Biochemist: The target is ribosome-binding factor A from unclassified Lentisphaerota.

Target sequence: MPAPDRMVRVNEILKREIADLLEKEKLMDGEYLVSVTGVSTSPNLRNAFVGISVLGGNEQIERDILRSLYKRRKELQRIIAHDLKLKYTPVLHFKTDRNIEAGDKVLQILKGLENDETHDS

Starting nanobody, numbered sequentially: QVQLQESGGGLVQPGGSLRLSCAASGSNLSSYVVGWYRQAPGKQREQVATIEPGDITEYADSVKGRFTISRDNAKNTVYLQMNSLKPEDTAVYYCNAMNFKNFGQPIESWGQGTQVTVSS

Computed backbone of the complex, before any changes:
């Protein structure tokens, strides 16, 4: 595995470059400020998880921003690979803190409902 | 964590089709990034297809147009439909699920793999 110092440096470089790229892209005509809250790159450098925050947005706006980012994912990855001259381009996985928290709550609810339905059947 | 079980591999002639299944237990896959990877003897494991929450998909160039990844949340299962198979597709195929609830370190789960052999 890469040394921890190297991973911290990779994450910081990616965070900076992705933030710069997203600022230039003017998502949703620049109506909402999208910031990169963090980057976590897998040890094999093939996947990067990119946290984003949408200032002035709501849950629907966040979903729309995420869909726009995923629609352009290959373009963004190509630009990052070119700018950083990486041997392997990490696949970018975008998410918000709201999506993570909501997903966990839904999973707990579904597990509870699944157990109840099993008993009722 | 999520546990993954692949099935659907086998021996098929060139031009044939197979459908791989990745059934999950322990957690619901709907919030995971799920992917199919493959490893041929003597080669590194490579990404074949991925599906994000919200059903956004991506494919390796070598399989685009021939393979389709899909998800059935009711069955907690992800599929890889493989059409127009070539000898080059011969490999062990692995299902992978990634969860990033813990910022800073992704959590991965792998299945044990299923063999696909395409022989003329």
């Amino acid at each position: 595995m890469p040394a921890p110092d190297r991973m911290v440096r990779v994450n910081e470089i990616l965070k900076r470059e992705i933030a710069d790229l997203l600022e230039k892209e003017k998502l949703m005509d620049g109506e909402y400020l999208v910031s990169v809250t963090g980057v976590s790159t897998s040890p094999n450098l093939r996947n990067a998880f990119v946290g984003i925050s949408v200032l002035g947005g709501n849950e629907q706006i966040e979903r729309d921003i995420l869909r726009s980012l995923y629609k352009r994912r290959k373009e963004l990855q190509r630009i990052i690979a070119h700018d950083l001259k990486l041997k392997y381009t990490p696949v970018l996985h975008f998410k918000t803190d709201r999506n993570i928290e909501a997903g966990d709550k839904v999973l707990q609810i579904l597990k509870g409902l699944e157990n109840d339905e099993t008993h009722d059947s | 964590q999520v546990q993954l079980q692949e099935s659907g591999g086998g021996l098929v002639q060139p031009g044939g089709s197979l459908r791989l299944s990745c059934a999950a237990s322990g957690s619901n896959l709907s919030s995971y990034v799920v992917g199919w990877y493959r490893q041929a003897p003597g080669k590194q494991r490579e990404q074949v297809a991925t599906i994000e929450p919200g059903d956004i998909t991506e494919y390796a160039d070598s399989v685009k147009g021939r393979f389709t990844i899909s998800r059935d949340n009711a069955k907690n299962t992800v599929y890889l439909q493989m059409n127009s198979l070539k000898p080059e597709d011969t490999a062990v195929y692995y299902c992978n699920a990634m969860n990033f609830k813990n910022f800073g370190q992704p959590i991965e789960s792998w299945g044990q793999g299923t063999q696909v052999t395409v022989s003329s």

Structural biologist: All the structures and effects here are model predictions, untested by experiment.

Biochemist: How do the nanobody edits V33I and F103M affect the favourability of binding?

Structural biologist: It is predicted to go down. V33 in CDR1 grows slightly, and F103 in CDR3 loses its ring. Neither design can be placed reliably on the target, so contacts offer no explanation.

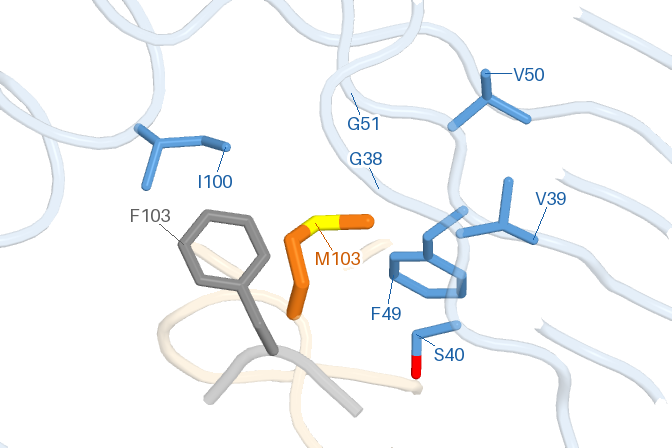
F103M near target S40 and F49, with the old side chain gray, the new one orange and target residues blue. These views use one predicted model apiece and draw its polar contacts as dashes; the description keeps to bonds found in a majority of the models.

Biochemist: Relative to the start, would S31T, F100L and G104P be expected to raise or lower binding?

Structural biologist: Lower it, most likely. These CDR1 and CDR3 edits still yield no dependable binding geometry, and the starting sequence remains the working design.

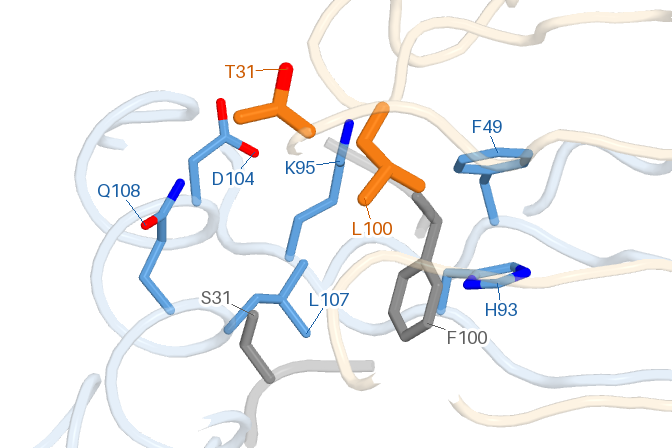
F100L and S31T near target F49, H93 and K95.

Biochemist: I'm worried F100W and K101R might wreck binding. Should I be?

Structural biologist: No, they are predicted to enhance it, and both are kept. The nanobody now settles into a defined position, with W100 in CDR3 lying against target G38, V39, S40, F49, V50 and G51. The glycines plausibly leave room for its broad ring. R101 finds no lasting partner, though this step cannot separate the two edits.

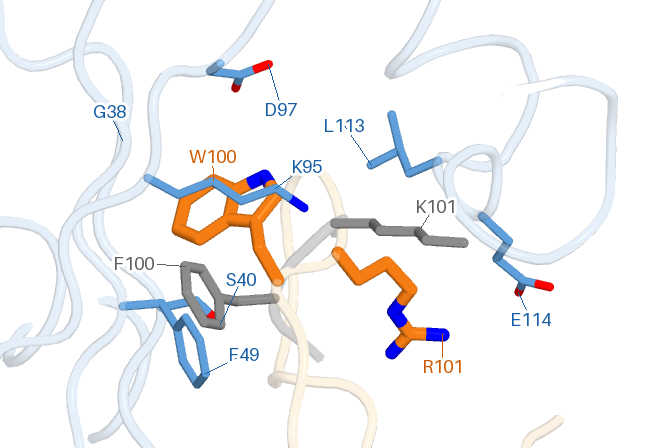
F100W and K101R near target G38, S40 and F49, with the old binder laid onto the new pose.

Biochemist: What do W100N and F103W do to the favourability of binding?

Structural biologist: It goes up in the model, and both enter the working design. The nanobody shifts, and W103 takes over the patch that W100 covered, whereas F103 only grazed target T37. The smaller N100 stays against target S40 and F49, so the benefit may come from two CDR3 residues sharing this surface.

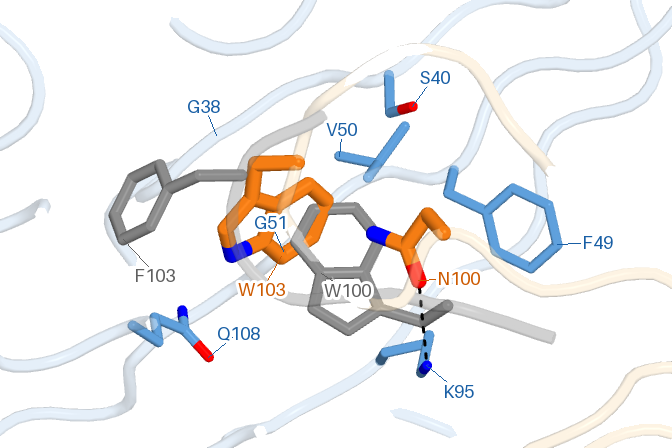
F103W and W100N beside target G38, S40, F49 and G51.

Biochemist: Are P53S and P106V predicted to raise or lower binding?

Structural biologist: Raise it, most likely, so both carry forward. In CDR2, S53 just reaches target K95, where proline had no stable contact. In CDR3, V106 rests on target S40, T41, S42 and F49, as proline did. Such similar contacts hardly explain the gain; perhaps removing the prolines lets the loops settle more comfortably.

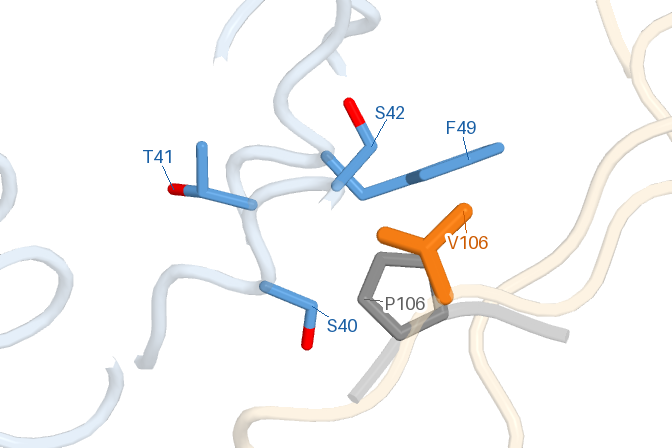
P106V against target S40, T41, S42 and F49.

Biochemist: Should I worry about V33P, G104D and V106A?

Structural biologist: Yes, binding is predicted to worsen greatly. P33 still meets target F49 and H93, but D104 loses glycine's backbone hydrogen bonds to target N11 and S40. A106 gains a backbone bond to target S40 while giving up packing on S40 and T41. The nanobody moves, and its N99 releases target K95. Any of the three edits could be responsible.

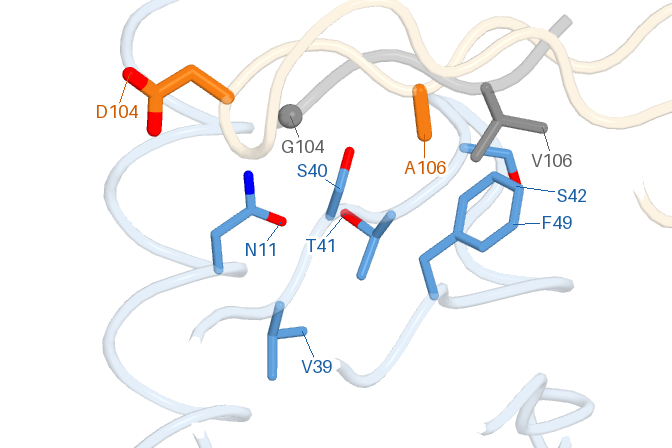
V106A and G104D near target N11, S40, T41 and F49.

Biochemist: How does the favourability of binding respond to S53G and N99L?

Structural biologist: It is computed to fall. Leucine's side chain cannot make the hydrogen bond from N99 in CDR3 to target K95, and only brushes target F49. G53 grazes target L107 instead of K95. The nanobody repositions, gaining bonds from its Y37 and Q47 to target N47, but its N100 also lets go of K95. The new contacts apparently fail to compensate.

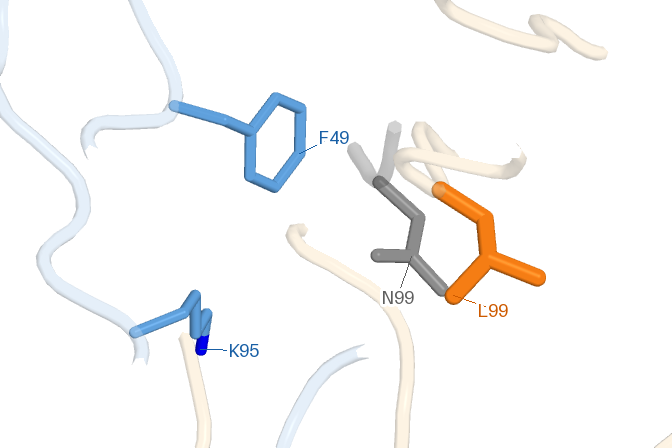
N99L beside target F49 and K95.

Biochemist: Against the working design, would E58K and N99M be expected to raise or lower binding?

Structural biologist: Lower it, the model suggests. E58 in CDR2 forms a salt bridge with target R73; lysine reverses the charge and bonds to the backbone of target Y70 instead. M99 merely skims target F49, and binder positions 99 and 100 again lose their bonds to target K95, although N100 gains one to target S40. Either edit could account for the decline.

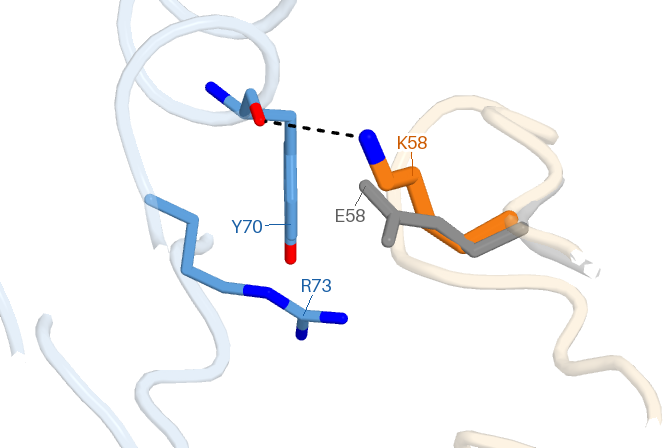
E58K beside target Y70 and R73.

Biochemist: Could V33T and N99L wreck binding?

Structural biologist: Yes, the predicted loss is large. V33 sits against the rings of target F49 and H93, which threonine, similar in shape but more polar, scarcely reaches. L99 has no persistent partner. As the nanobody shifts, its E52 and N100 lose hydrogen bonds to target Y70 and K95, respectively. Weakening nonpolar packing and polar bonding together may explain the severity.

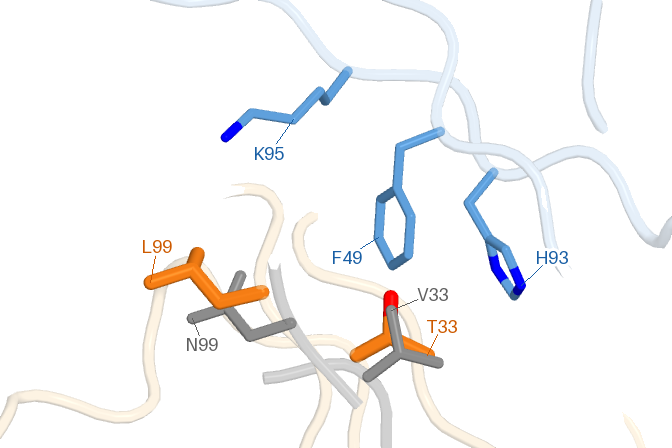
V33T and N99L near target F49, H93 and K95.

Biochemist: How is the favourability of binding affected by W103Y and G104L?

Structural biologist: It is predicted to stay about the same, so the working design stands. There, W103 now rests only on target G38. Y103 also reaches target V39 and G51, hydrogen-bonds to D97 and makes a backbone bond to S40. L104, however, loses the backbone bonds to target N11 and S40. The gains and losses may cancel.

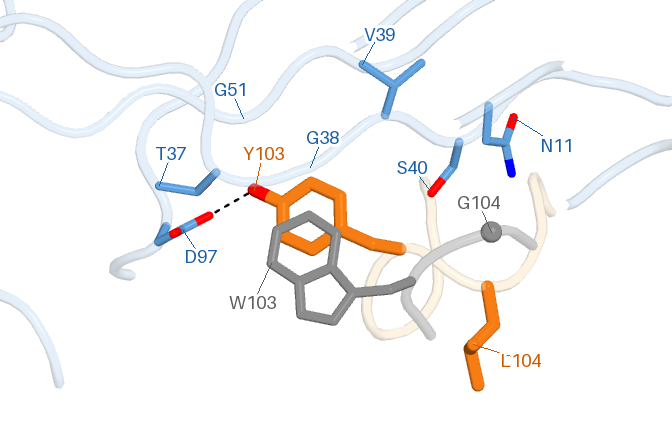
W103Y and G104L near target N11, G38, S40 and D97.

Biochemist: Would I56P and V106E be expected to strengthen or weaken binding?

Structural biologist: Weaken it, most likely. I56 in CDR2 spans L66 and Y70 on a target helix, while proline keeps only Y70. E106 retains just target S42 from valine's patch, which probably suits a charged group poorly. The altered orientation also brings binder K64 near target K74, pairing like charges.

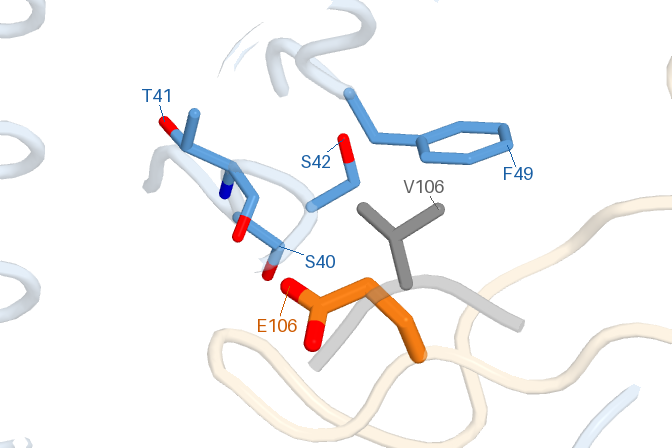
V106E beside target S40, T41, S42 and F49.

Biochemist: Is there reason to worry about V33Y and S53R?

Structural biologist: Yes, modelled binding is far worse, and the nanobody no longer has a reliable placement. V33 lay against target F49 and H93, with S53 just touching K95. Both replacements are much larger, so crowding is plausible, but there are no trustworthy new contacts to confirm it.

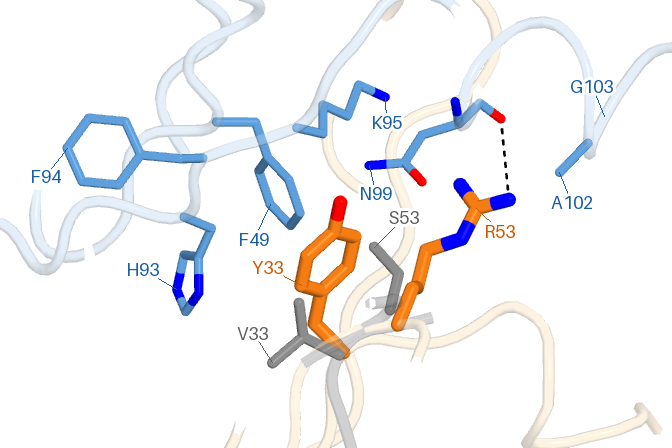
V33Y and S53R near target F49, H93 and K95.

Biochemist: What happens to the favourability of binding with E58Q and V106I?

Structural biologist: It is essentially unaffected in the model, and neither edit is kept. Q58 gives up the salt bridge but lies against target Y70 and R73. I106 preserves valine's contacts and adds target N47, while binder S53 settles against target K95. Extra packing may offset the missing charge pair.

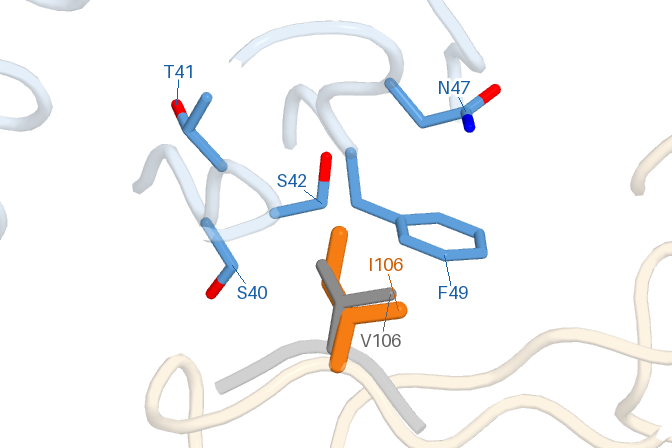
V106I against target S40, T41, S42, N47 and F49.

Biochemist: Would G104S and V106A be expected to raise or lower binding?

Structural biologist: Lower it, by prediction. S104 keeps the backbone bond to target N11 but loses the one to S40. In the shifted complex, binder Q105 and A106 both make backbone bonds to S40, yet alanine covers less of the target than valine. Those bonds seem insufficient to make up for the changes.

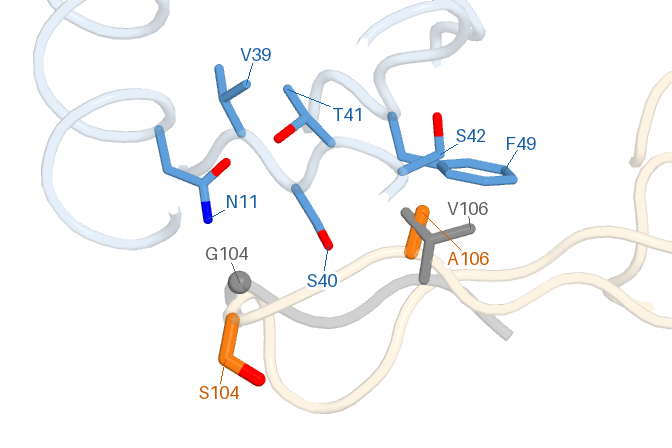
V106A and G104S near target N11, S40, S42 and F49.

Biochemist: I'm uneasy about E52Q and G104W. Should I be?

Structural biologist: Yes, binding is predicted to worsen. E52 in CDR2 hydrogen-bonds to target Y70 and H93 and forms a salt bridge with R73. Neutral glutamine keeps only the Y70 contacts, suggesting that the charge matters. W104 also loses the backbone bond to target N11, while retaining S40, so the cost may be shared.

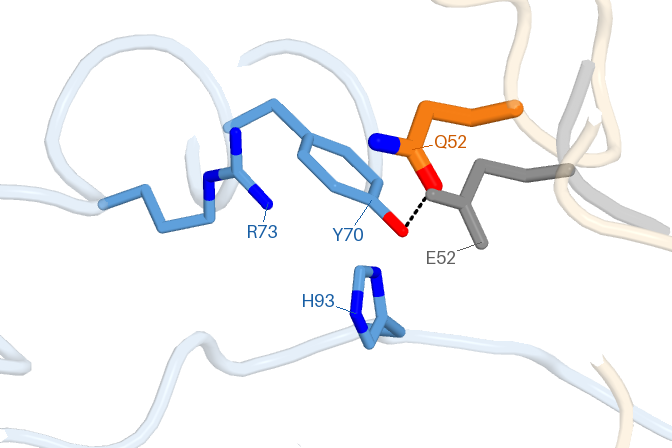
E52Q beside target Y70, R73 and H93.

Biochemist: How do S31G, G54S and W103T affect the favourability of binding?

Structural biologist: It is computed to rise, and all three join the working design. G31 makes a backbone hydrogen bond to target K95, which serine only brushed. S54 in CDR2 lightly touches target R63, L66 and Y70, where glycine had no regular partner. T103 gives up tryptophan's contact with target G38 and makes no lasting replacement. Meanwhile, target S40 loses its bond to binder G104 but gains a bond and packing from N100. Less bulk may let N100 fit better, though no edit is isolated.

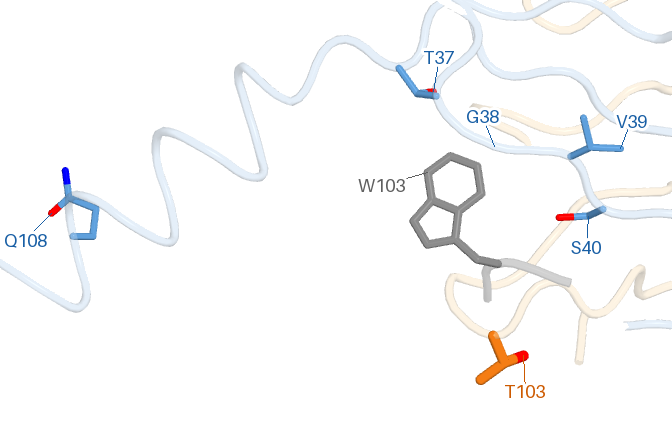
W103T near target T37, G38, V39 and S40.

Biochemist: Is putting back earlier residues, with S53P and T103W, predicted to raise or lower binding?

Structural biologist: Lower it, most likely. P53 presses on the target's K95 and N99, where serine only grazed K95. Unlike threonine, W103 covers target G38, V39, F49, V50 and G51. Binder G104 regains its bond to target S40, but N100 loses its hold there. That exchange or proline's stiffness may outweigh the broader contact.

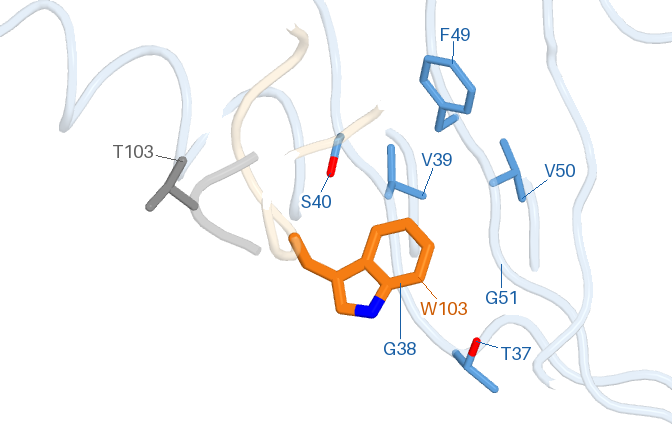
T103W near target G38, S40 and F49, with the old binder laid onto the new pose.

Biochemist: Should I be concerned about E52D and G104S?

Structural biologist: Yes, predicted binding drops sharply. D52 keeps the charge but is shorter, retaining a hydrogen bond to target Y70 while losing H93 and R73. Reach therefore seems to matter as well as charge. S104 also loses the backbone bond to target N11, and the nanobody shifts, so D52 cannot take all the blame.

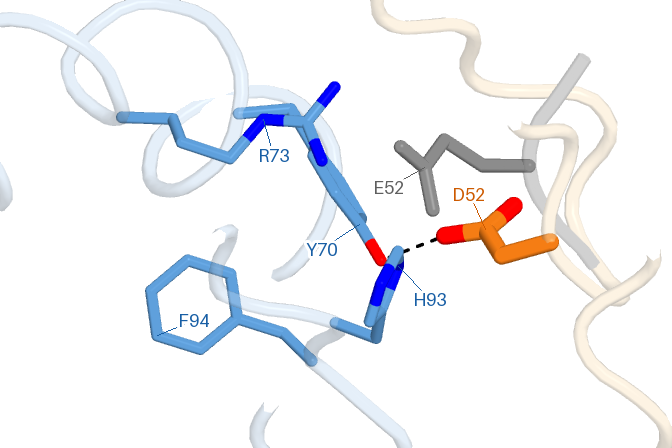
E52D beside target Y70, R73 and H93.

Biochemist: Which design comes out best overall?

Structural biologist: The working design carrying S31G, P53S, G54S, F100N, K101R, F103T and P106V, which is predicted to bind far better than the start, with a confidently modelled interface.

Final sequence: QVQLQESGGGLVQPGGSLRLSCAASGSNLSGYVVGWYRQAPGKQREQVATIESSDITEYADSVKGRFTISRDNAKNTVYLQMNSLKPEDTAVYYCNAMNNRNTGQVIESWGQGTQVTVSS

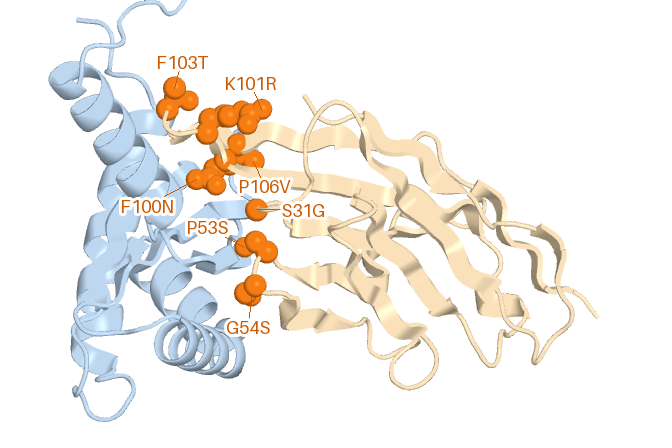
The whole final complex, with the target pale blue, the binder pale orange and side chains that differ from the start as orange spheres.

Biochemist: So what does this target want from a binder?

Structural biologist: The predictions favour nonpolar side chains on its strands: binder V33 on target F49 and H93, M98 on target N47 and F49, and valine, or perhaps isoleucine, at 106 on target S40 to S42 and F49. Along the target helix, they favour binder I56 against L66 and Y70, and a full-length glutamate at 52 linking Y70 and R73 with nearby H93. Binder E58 adds another salt bridge to R73, though glutamine appears tolerable alongside V106I.

They also favour polar groups around that packing. Target K95 takes hydrogen bonds from binder N99, N100 and the G31 backbone, while N100 also holds target S40 and the G104 backbone engages target N11.

Since the edits come in groups, the cautions are inferences. The predictions discourage bulky or polar residues at binder position 33, a shorter or neutral side chain at 52, positive charge at 58, nonpolar residues at 99, and alanine or glutamate at 106. No step replacing G104 improves the design. A large ring at 103 is dispensable, and covering more of the target does not by itself improve predicted binding.